Antibody Fv design against a bacterial DUF951 domain-containing protein

The binder covered a mixed surface on the bacterial DUF951 domain-containing protein, running from strands and their neighbouring loops across to a helical stretch. Much of this surface was polar or charged, with leucine, methionine and glycine residues in between. Nothing here was measured: the structures were modelled, and every effect on binding came from how a structure predictor rated the interface.

Target sequence: MLPDLQMKDQLRLRKPHPCGSYEWTVIRLGADIGLECNGCKHKVMLTRRELMKRMKTNLSQKERENMNVPQVSEKDID

Starting Fv: VH: QVQLQESGPGLVKPSQTLSLTCSFSGFSPPTFLSTDGWIRQPSGKGLEWLAHIYANGSTSYNPSLKSRLTISKDTSKNQVSLKITSVTAADTAVYFCARENLVRASFDSWGQGTLVTVSS VL: DIQMTQSTSSLSASVGDRVTITCRASQSVDLFLNWYQQKPGKAVKLLIYWASRLQSGVPSRFSGSGSGTDYTLTISSLQQEDFATYFCQQSFSTPYTFGQGTKLEIK

Here is the predicted structure of the unmutated complex.
């Protein structure tokens, strides 16, 4: 699912780029998505449908979903 | 955890080239999810990002210093280096190396810094 | 380039006080905003990333908040070891830029 795709997201694709990197950076959002390979800086434009098929993991989204914020319990904060 | 240590000349004369080296120790496998970079701080002033280098050697530079900067890496020595040409007194600063985590978009590991003074 | 402004350059407080440090960006940085702690002669320490996420190993008395152009770092109960200079930094776009710092003095 791509509903949380944001600029600068770090994506892992299912297949490596010829340079050996699986990781790509989102550099453009729109009808098509611009990606830059983290290994060689090669840029591609994919439709959202194409990206959905090729993407294994959105690493940035997984980090955003991580709720490691410390518990602010009974003490008065703010 | 990775540890970073800067080394540099201490004193450099105006118009010369300033060379710095960052050595990495401890566990630090290269990944395509991090960069290594340089940040400087003139005395009593703010921090200025200078450059970073990716695991594969690709680079990015602060345009305010443009062609005066060269960042490079030596994978065999586990080192990253910075050169600044044609230095002036404005280049006097504490120089830090730091590792950027691209997922968190932050510099999560820093060296303790090395002072470089540019003086006649 | 995105300019980061910390309007307060120094701030005095007592142990146990609640302290708030502010940071303003010249344009939206979309939560790509980090907070760092600097002590003389020591490595700079990351406290907060993505505006509000606490870095591992950082005490829970530190918190961050904000969005768009306006961000804050809060220390809920100031400790003696919190004497330091605090910087905000945007990581939205290169060149990455830092606020000028807020020196926190403990009395």
């Amino acid at each position: 699912m791509l509903p949380d795709l944001q600029m600068k997201d770090q994506l892992r694709l299912r297949k490596p780029h010829p340079c050996g990197s699986y990781e790509w950076t989102v550099i453009r959002l729109g009808a098509d998505i611009g990606l830059e390979c983290n290994g060689c800086k090669h840029k591609v434009m994919l439709t959202r449908r194409e990206l959905m098929k090729r993407m294994k993991t959105n690493l940035s989204q997984k980090e955003r979903e991580n709720m490691n914020v410390p518990q602010v319990s009974e003490k008065d904060i703010d | 955890q990775v540890q970073l240590q800067e080394s540099g000349p201490g004193l450099v004369k105006p118009s010369q080239t300033l060379s710095l080296t960052c050595s990495f120790s401890g566990f630090s496998p290269p990944t395509f999810l991090s960069t290594d970079g340089w940040i400087r701080q003139p005395s009593g002033k703010g921090l200025e990002w200078l450059a970073h280098i990716y695991a594969n050697g690709s680079t990015s530079y602060n345009p305010s210093l443009k062609s005066r900067l060269t960042i490079s890496k030596d994978t065999s020595k586990n080192q990253v280096s910075l050169k600044i040409t044609s230095v002036t007194a404005a280049d006097t600063a504490v120089y830090f190396c730091a590792r950027e985590n691209l997922v968190r978009a932050s510099f999560d590991s820093w060296g303790q810094g090395t002072l470089v003074t540019v003086s006649s | 380039d995105i300019q980061m402004t910390q309007s307060t350059s120094s701030l005095s407080a007592s142990v146990g006080d609640r302290v708030t440090i502010t940071c303003r960006a010249s344009q939206s940085v979309d939560l790509f905003l980090n907070w760092y702690q600097q002590k003389p002669g020591k490595a700079v320490k990351l406290l907060i990333y993505w505006a509000s996420r606490l870095q591992s190993g950082v005490p829970s008395r530190f918190s961050g908040s904000g969005s768009g152009t306006d961000y804050t770092l809060t220390i809920s109960s100031l400790q003696q070891e919190d004497f330091a200079t605090y910087f905000c930094q945007q990581s939205f776009s290169t060149p990455y830029t830092f606020g000028q710092g807020t020196k926190l003095e403990i009395k």

Binder residues carry the prefix H: (heavy chain) or L: (light chain), and residues without a prefix belong to the target. Numbering runs sequentially along each chain and follows no antibody scheme. Each candidate was made from, and compared with, the best design up to that point, called the template.

The first candidate carried H:V103→H in CDR-H3, where the valine rested against Q10, L59 and E63. The change was predicted to be strongly deleterious. No reliable binding pose emerged, which suggested that a bulkier, polar ring did not fit the spot beside L59 where strand and helix met.

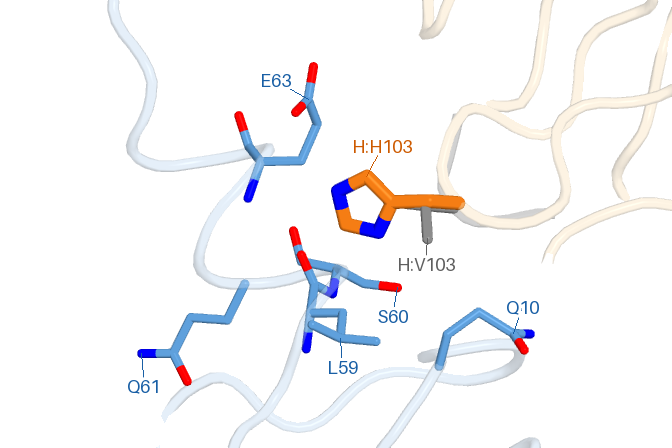
Close-up of H:V103→H laid onto the template's pose, with the old side chain gray, the new one orange, and target residues Q10, L59, S60, Q61 and E63 blue. The close-ups each come from a single predicted structure, whose polar contacts are dashed; some don't hold up in repeat predictions, and the text doesn't count them.

In CDR-H2, H:Y54→W replaced a tyrosine that lay against K41 and hydrogen-bonded to it. This was predicted to be neutral, and the tyrosine stayed. Tryptophan kept the packing without the hydrogen bond, so that bond either mattered little or was offset by the larger ring.

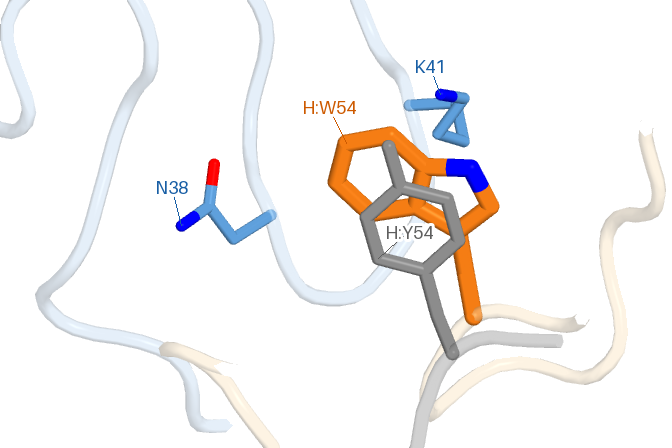
H:Y54→W with target residues N38 and K41.

L:F32→E put an acid in place of the CDR-L1 ring that leaned on K8. The candidate was a far poorer predicted binder and could not be placed on the target with confidence. Although glutamate can pair with lysine, this position seemed to need a broad surface against the lysine's hydrocarbon stem.

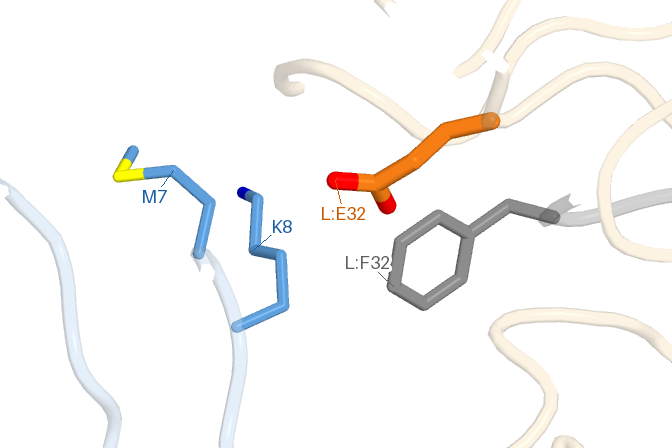
L:F32→E with target residues M7 and K8.

L:F32→Y added a hydroxyl to that same ring beside K8. Predicted to be beneficial, it became part of the template. The tyrosine still covered K8 and also hydrogen-bonded to the backbone of M7, while the pose shifted and H:S58 gained a hydrogen bond to the backbone of G39. Keeping the ring while adding a polar anchor probably accounted for the gain.

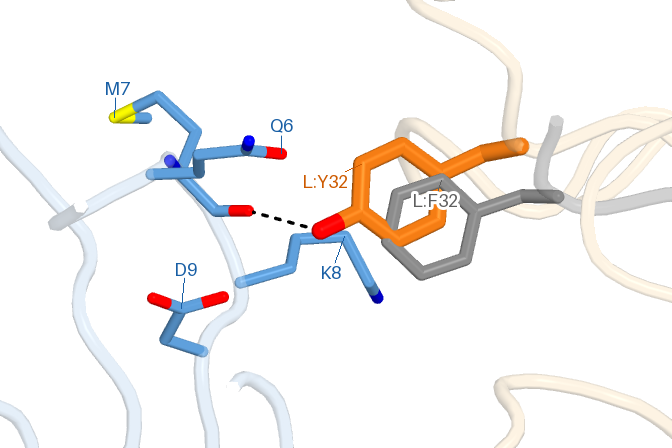
L:F32→Y with target residues Q6, M7, K8 and D9.

H:N56→H altered a CDR-H2 asparagine that sat against G39 and hydrogen-bonded to its backbone. The predicted effect was neutral, so the change was not kept. Histidine lost the hydrogen bond but touched both C19 and G39, apparently an even trade.

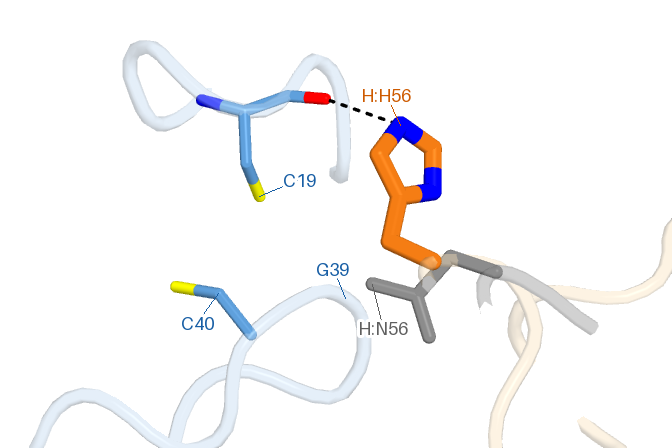
H:N56→H with target residues C19, G39 and C40.

The CDR-H3 leucine changed by H:L102→E had been in contact with Q10. The result was a much poorer predicted binder, with no trustworthy pose. A likely reason was the cost of drawing a carboxylate out of water next to a glutamine, which offered no opposite charge.

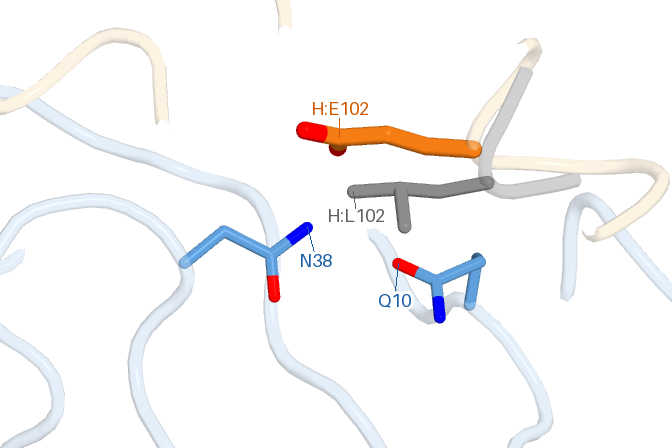
H:L102→E laid onto the template's pose, with target residues Q10 and N38.

L:W50→T exchanged the CDR-L2 tryptophan that lay across E63 and R64 in the target's helical stretch. It was predicted to be deleterious. Threonine made no lasting contact, the pose moved, H:F32 lost its contact with E23, and H:S58 lost its bond to G39. The large indole may have helped to set the orientation of the whole Fv.

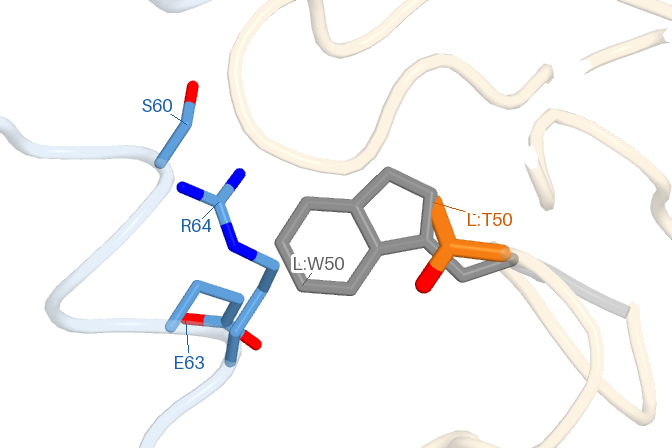
L:W50→T with target residues S60, E63 and R64.

In CDR-H1, H:F32→T replaced a phenylalanine that nestled among G20, S21, E23, N38 and G39 and made a backbone hydrogen bond to N38. This candidate was a poorer predicted binder. Threonine formed only a hydrogen bond to E23, which apparently could not make up for a ring spread over the glycine-containing loops.

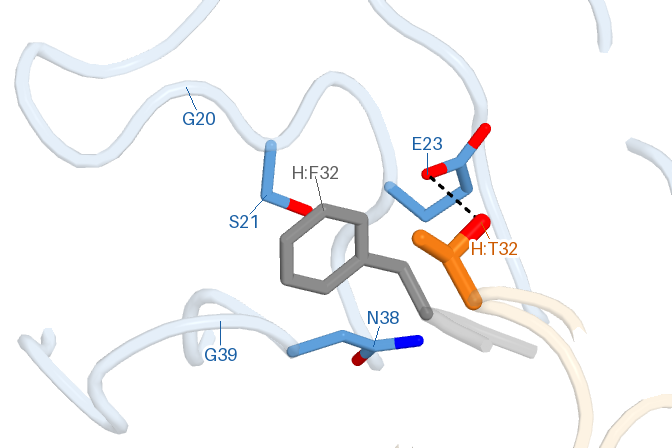
H:F32→T with target residues G20, S21, E23, N38 and G39.

Nearby, H:P30→A changed a CDR-H1 proline that had no consistent contact with the target. The change was neutral in the prediction, and the template kept its proline. Alanine did not engage the target either. The bond from H:S58 to G39 disappeared, suggesting that it contributed little on its own.

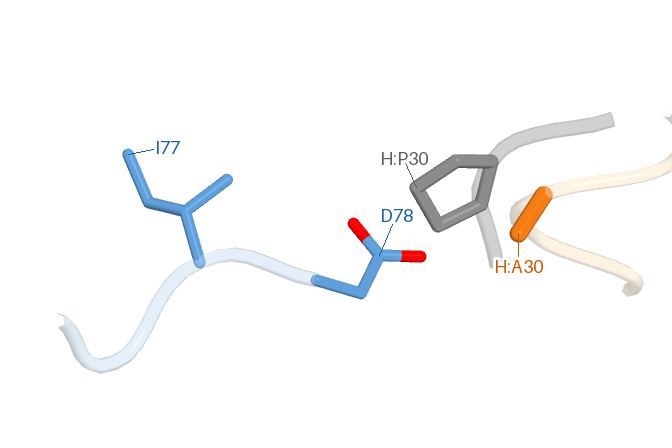
H:P30→A with target residues I77 and D78.

H:R104→H substituted the CDR-H3 arginine that formed a salt bridge with E63. The predicted effect was severely deleterious, and the model found no convincing arrangement of the complex. Histidine, shorter and mostly uncharged at neutral pH, presumably could not sustain the ion pair.

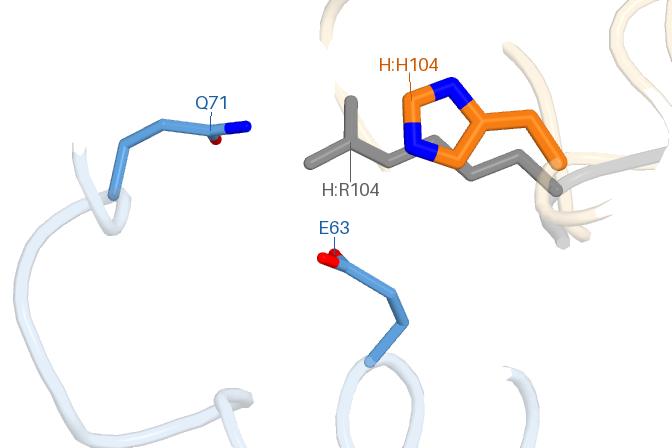
H:R104→H with target residues E63 and Q71.

H:S60→Y enlarged a CDR-H2 serine that only grazed K41. It gave a poorer predicted binder. The tyrosine settled against K41, and H:S58 lost its bond to G39. Since that bond had vanished without penalty in the H:P30→A candidate, the contacts did not fully explain the result.

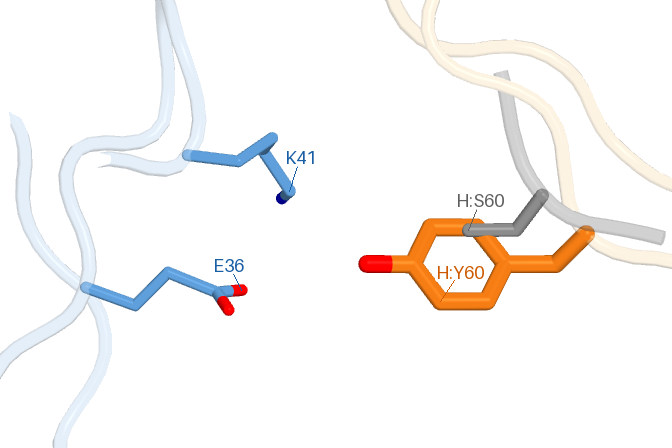
H:S60→Y with target residues E36 and K41.

H:F32→Q returned to the CDR-H1 ring that contacted G20, S21, E23, N38 and G39. The change was predicted to be deleterious. Glutamine retained the contact with E23 and the backbone bond to N38 but gave up the packing on the loops, and L:S91 lost its backbone hydrogen bond to K8. A flexible polar chain seemed a weak stand-in for a flat ring.

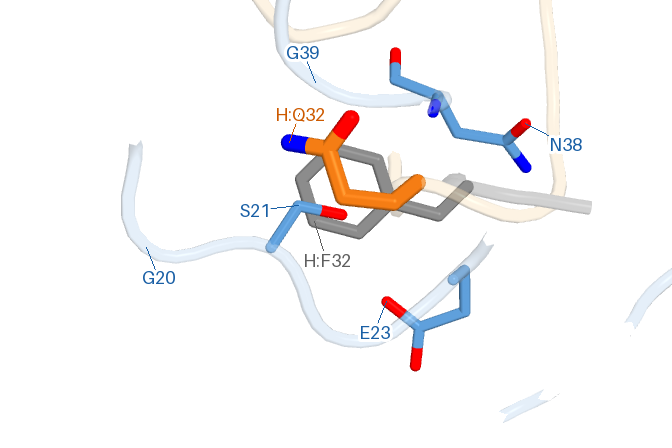
H:F32→Q with target residues G20, S21, E23, N38 and G39.

H:F32→V placed a branched aliphatic residue where the phenylalanine met those same loops and E23. This was a far poorer predicted binder, and its position on the target was uncertain. Together with threonine and glutamine, it suggested that the site needed the ring's size and shape, beyond mere hydrophobicity. The similarly sized threonine may have fared less badly because it could hydrogen-bond to E23.

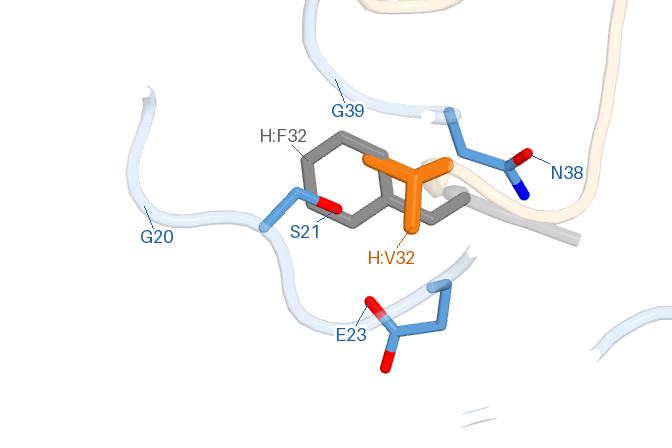
H:F32→V with target residues G20, S21, E23, N38 and G39.

H:S60→D introduced an acid at the serine that brushed K41. The candidate was a better predicted binder and became the template. Aspartate formed a salt bridge with K41. Given the tyrosine result, this lysine appeared to reward a short, oppositely charged partner at this position more than added bulk.

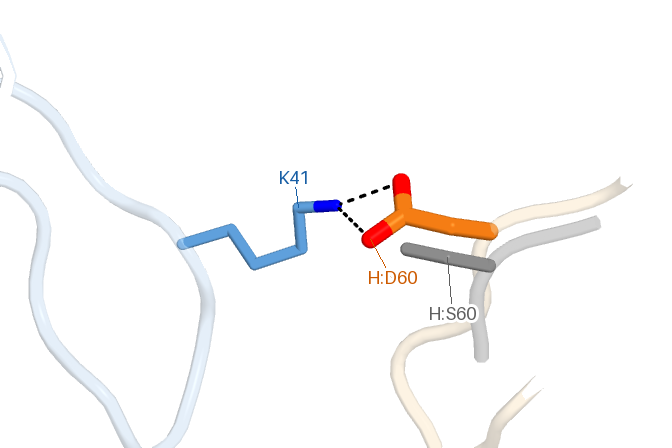
H:S60→D with target residue K41.

In CDR-L3, L:F92→L replaced a ring in only glancing contact with M7 and K8. The change was predicted to be deleterious. Leucine just reached K8 and no longer M7, while L:Y96 gained a hydrogen bond to K8. These small differences gave no clear reason for the decline.

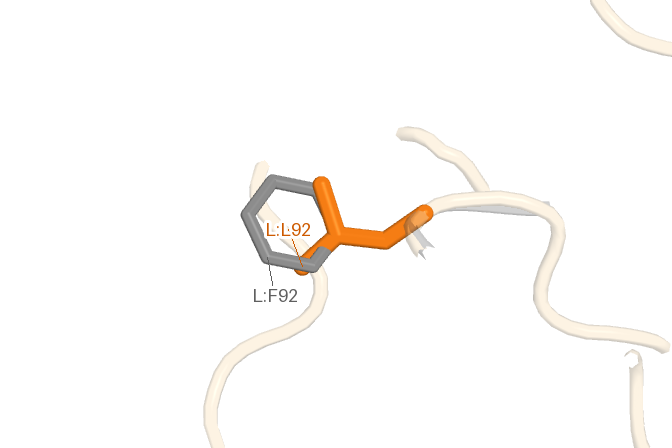
L:F92→L with the template laid onto the new pose and no target residue near enough to be drawn.

H:N56→S shortened the CDR-H2 asparagine, which in the current template simply lay against G39. A poorer predicted binder resulted. Serine kept that contact and hydrogen-bonded to the G39 backbone, and H:T59 gained a backbone bond to K41, but L:R53 lost both its packing on R64 and its bond to that residue's backbone. The losses at the helix may have outweighed the local gains.

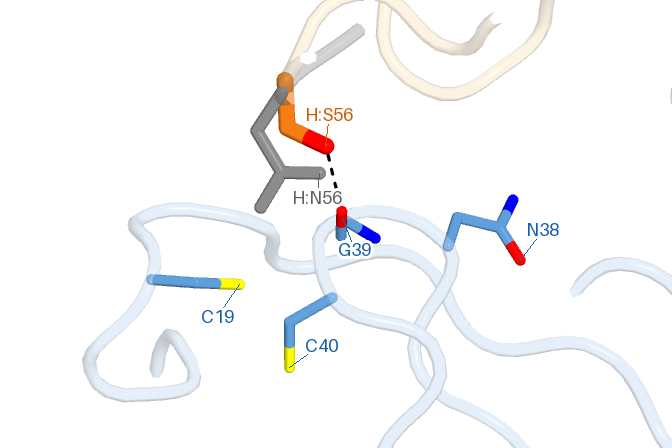
H:N56→S with target residues C19, N38, G39 and C40.

H:V103→I added one carbon to the CDR-H3 valine that contacted Q10, L59 and E63. This was predicted to be beneficial and was carried forward. Isoleucine touched the same residues, and H:Y54 came to rest against N38. It probably filled the space more completely while keeping the branched, nonpolar character that histidine had lacked.

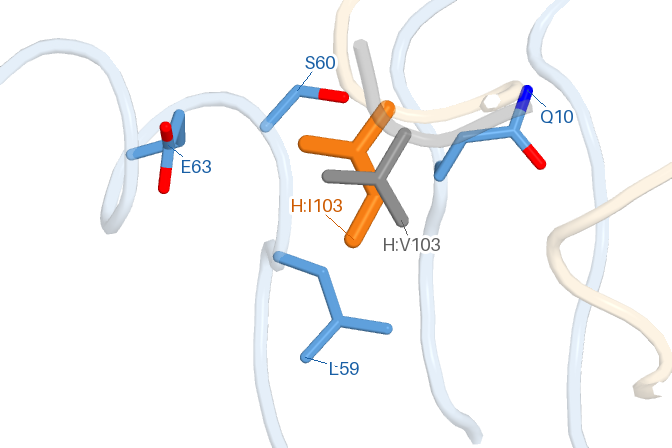
H:V103→I with target residues Q10, L59, S60 and E63.

L:L31→I swapped a CDR-L1 leucine, which had no persistent target contact, for its isomer. The candidate was a better predicted binder and replaced the template. Isoleucine lightly touched Q6, the neighbouring L:Y32 gained packing on M7, and H:Y54 lost its contact with N38. The benefit may have been indirect, with the altered branching seating the tyrosine more closely.

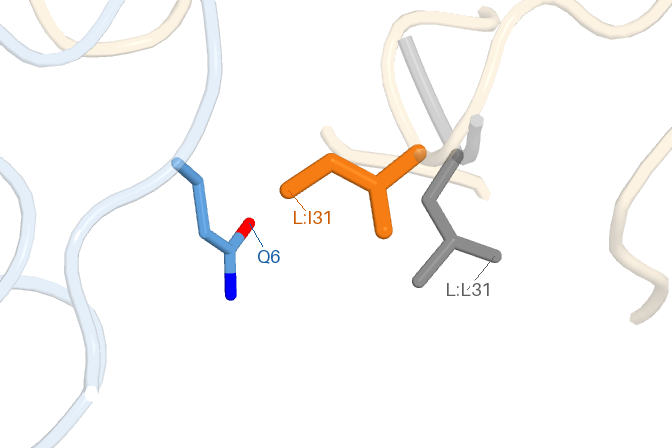
L:L31→I with target residue Q6.

The best design overall combined L:F32→Y, H:S60→D, H:V103→I and L:L31→I. It was a far better predicted binder than the starting Fv, and its interface was modelled with confidence.

Final Fv: VH: QVQLQESGPGLVKPSQTLSLTCSFSGFSPPTFLSTDGWIRQPSGKGLEWLAHIYANGSTDYNPSLKSRLTISKDTSKNQVSLKITSVTAADTAVYFCARENLIRASFDSWGQGTLVTVSS VL: DIQMTQSTSSLSASVGDRVTITCRASQSVDIYLNWYQQKPGKAVKLLIYWASRLQSGVPSRFSGSGSGTDYTLTISSLQQEDFATYFCQQSFSTPYTFGQGTKLEIK

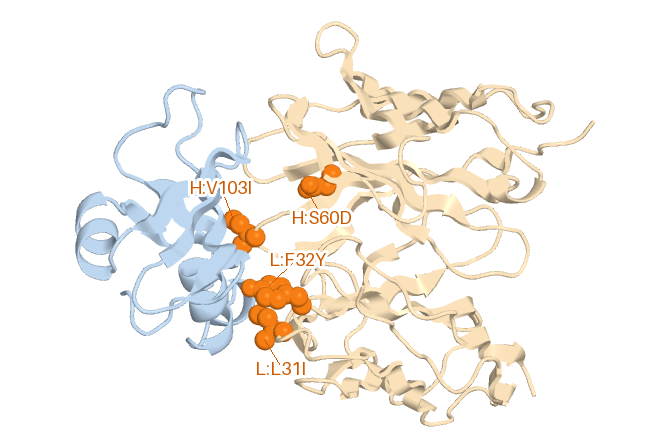
The whole final complex, with the target pale blue, the binder pale orange, and side chains that differ from the start as orange spheres.

Against this target, the predictions favored a CDR-H3 with aliphatic side chains at H:102 and H:103, the first facing Q10 and the second, best as isoleucine, spanning Q10, L59 and E63. Around it they favored aromatic rings: phenylalanine at H:32 on the loops containing G20 and G39, tryptophan at L:50 on E63 and R64, and tyrosine at L:32, covering K8 while bonding to the M7 backbone. Charge was favored where it formed a salt bridge, with arginine at H:104 for E63 and aspartate at H:60 for K41. At the rim, isoleucine at L:31 and phenylalanine at L:92 were preferred for less obvious reasons, while alanine at H:30, tryptophan at H:54 and histidine at H:56 were tolerated.

The predictions disfavored acids at the packing positions H:102 and L:32, even beside a lysine in the latter case, as well as histidine at H:103 or H:104, tyrosine at H:60 and serine at H:56. Every exchange of an aromatic ring for a smaller, non-aromatic side chain gave a poorer predicted binder, even when a new hydrogen bond appeared.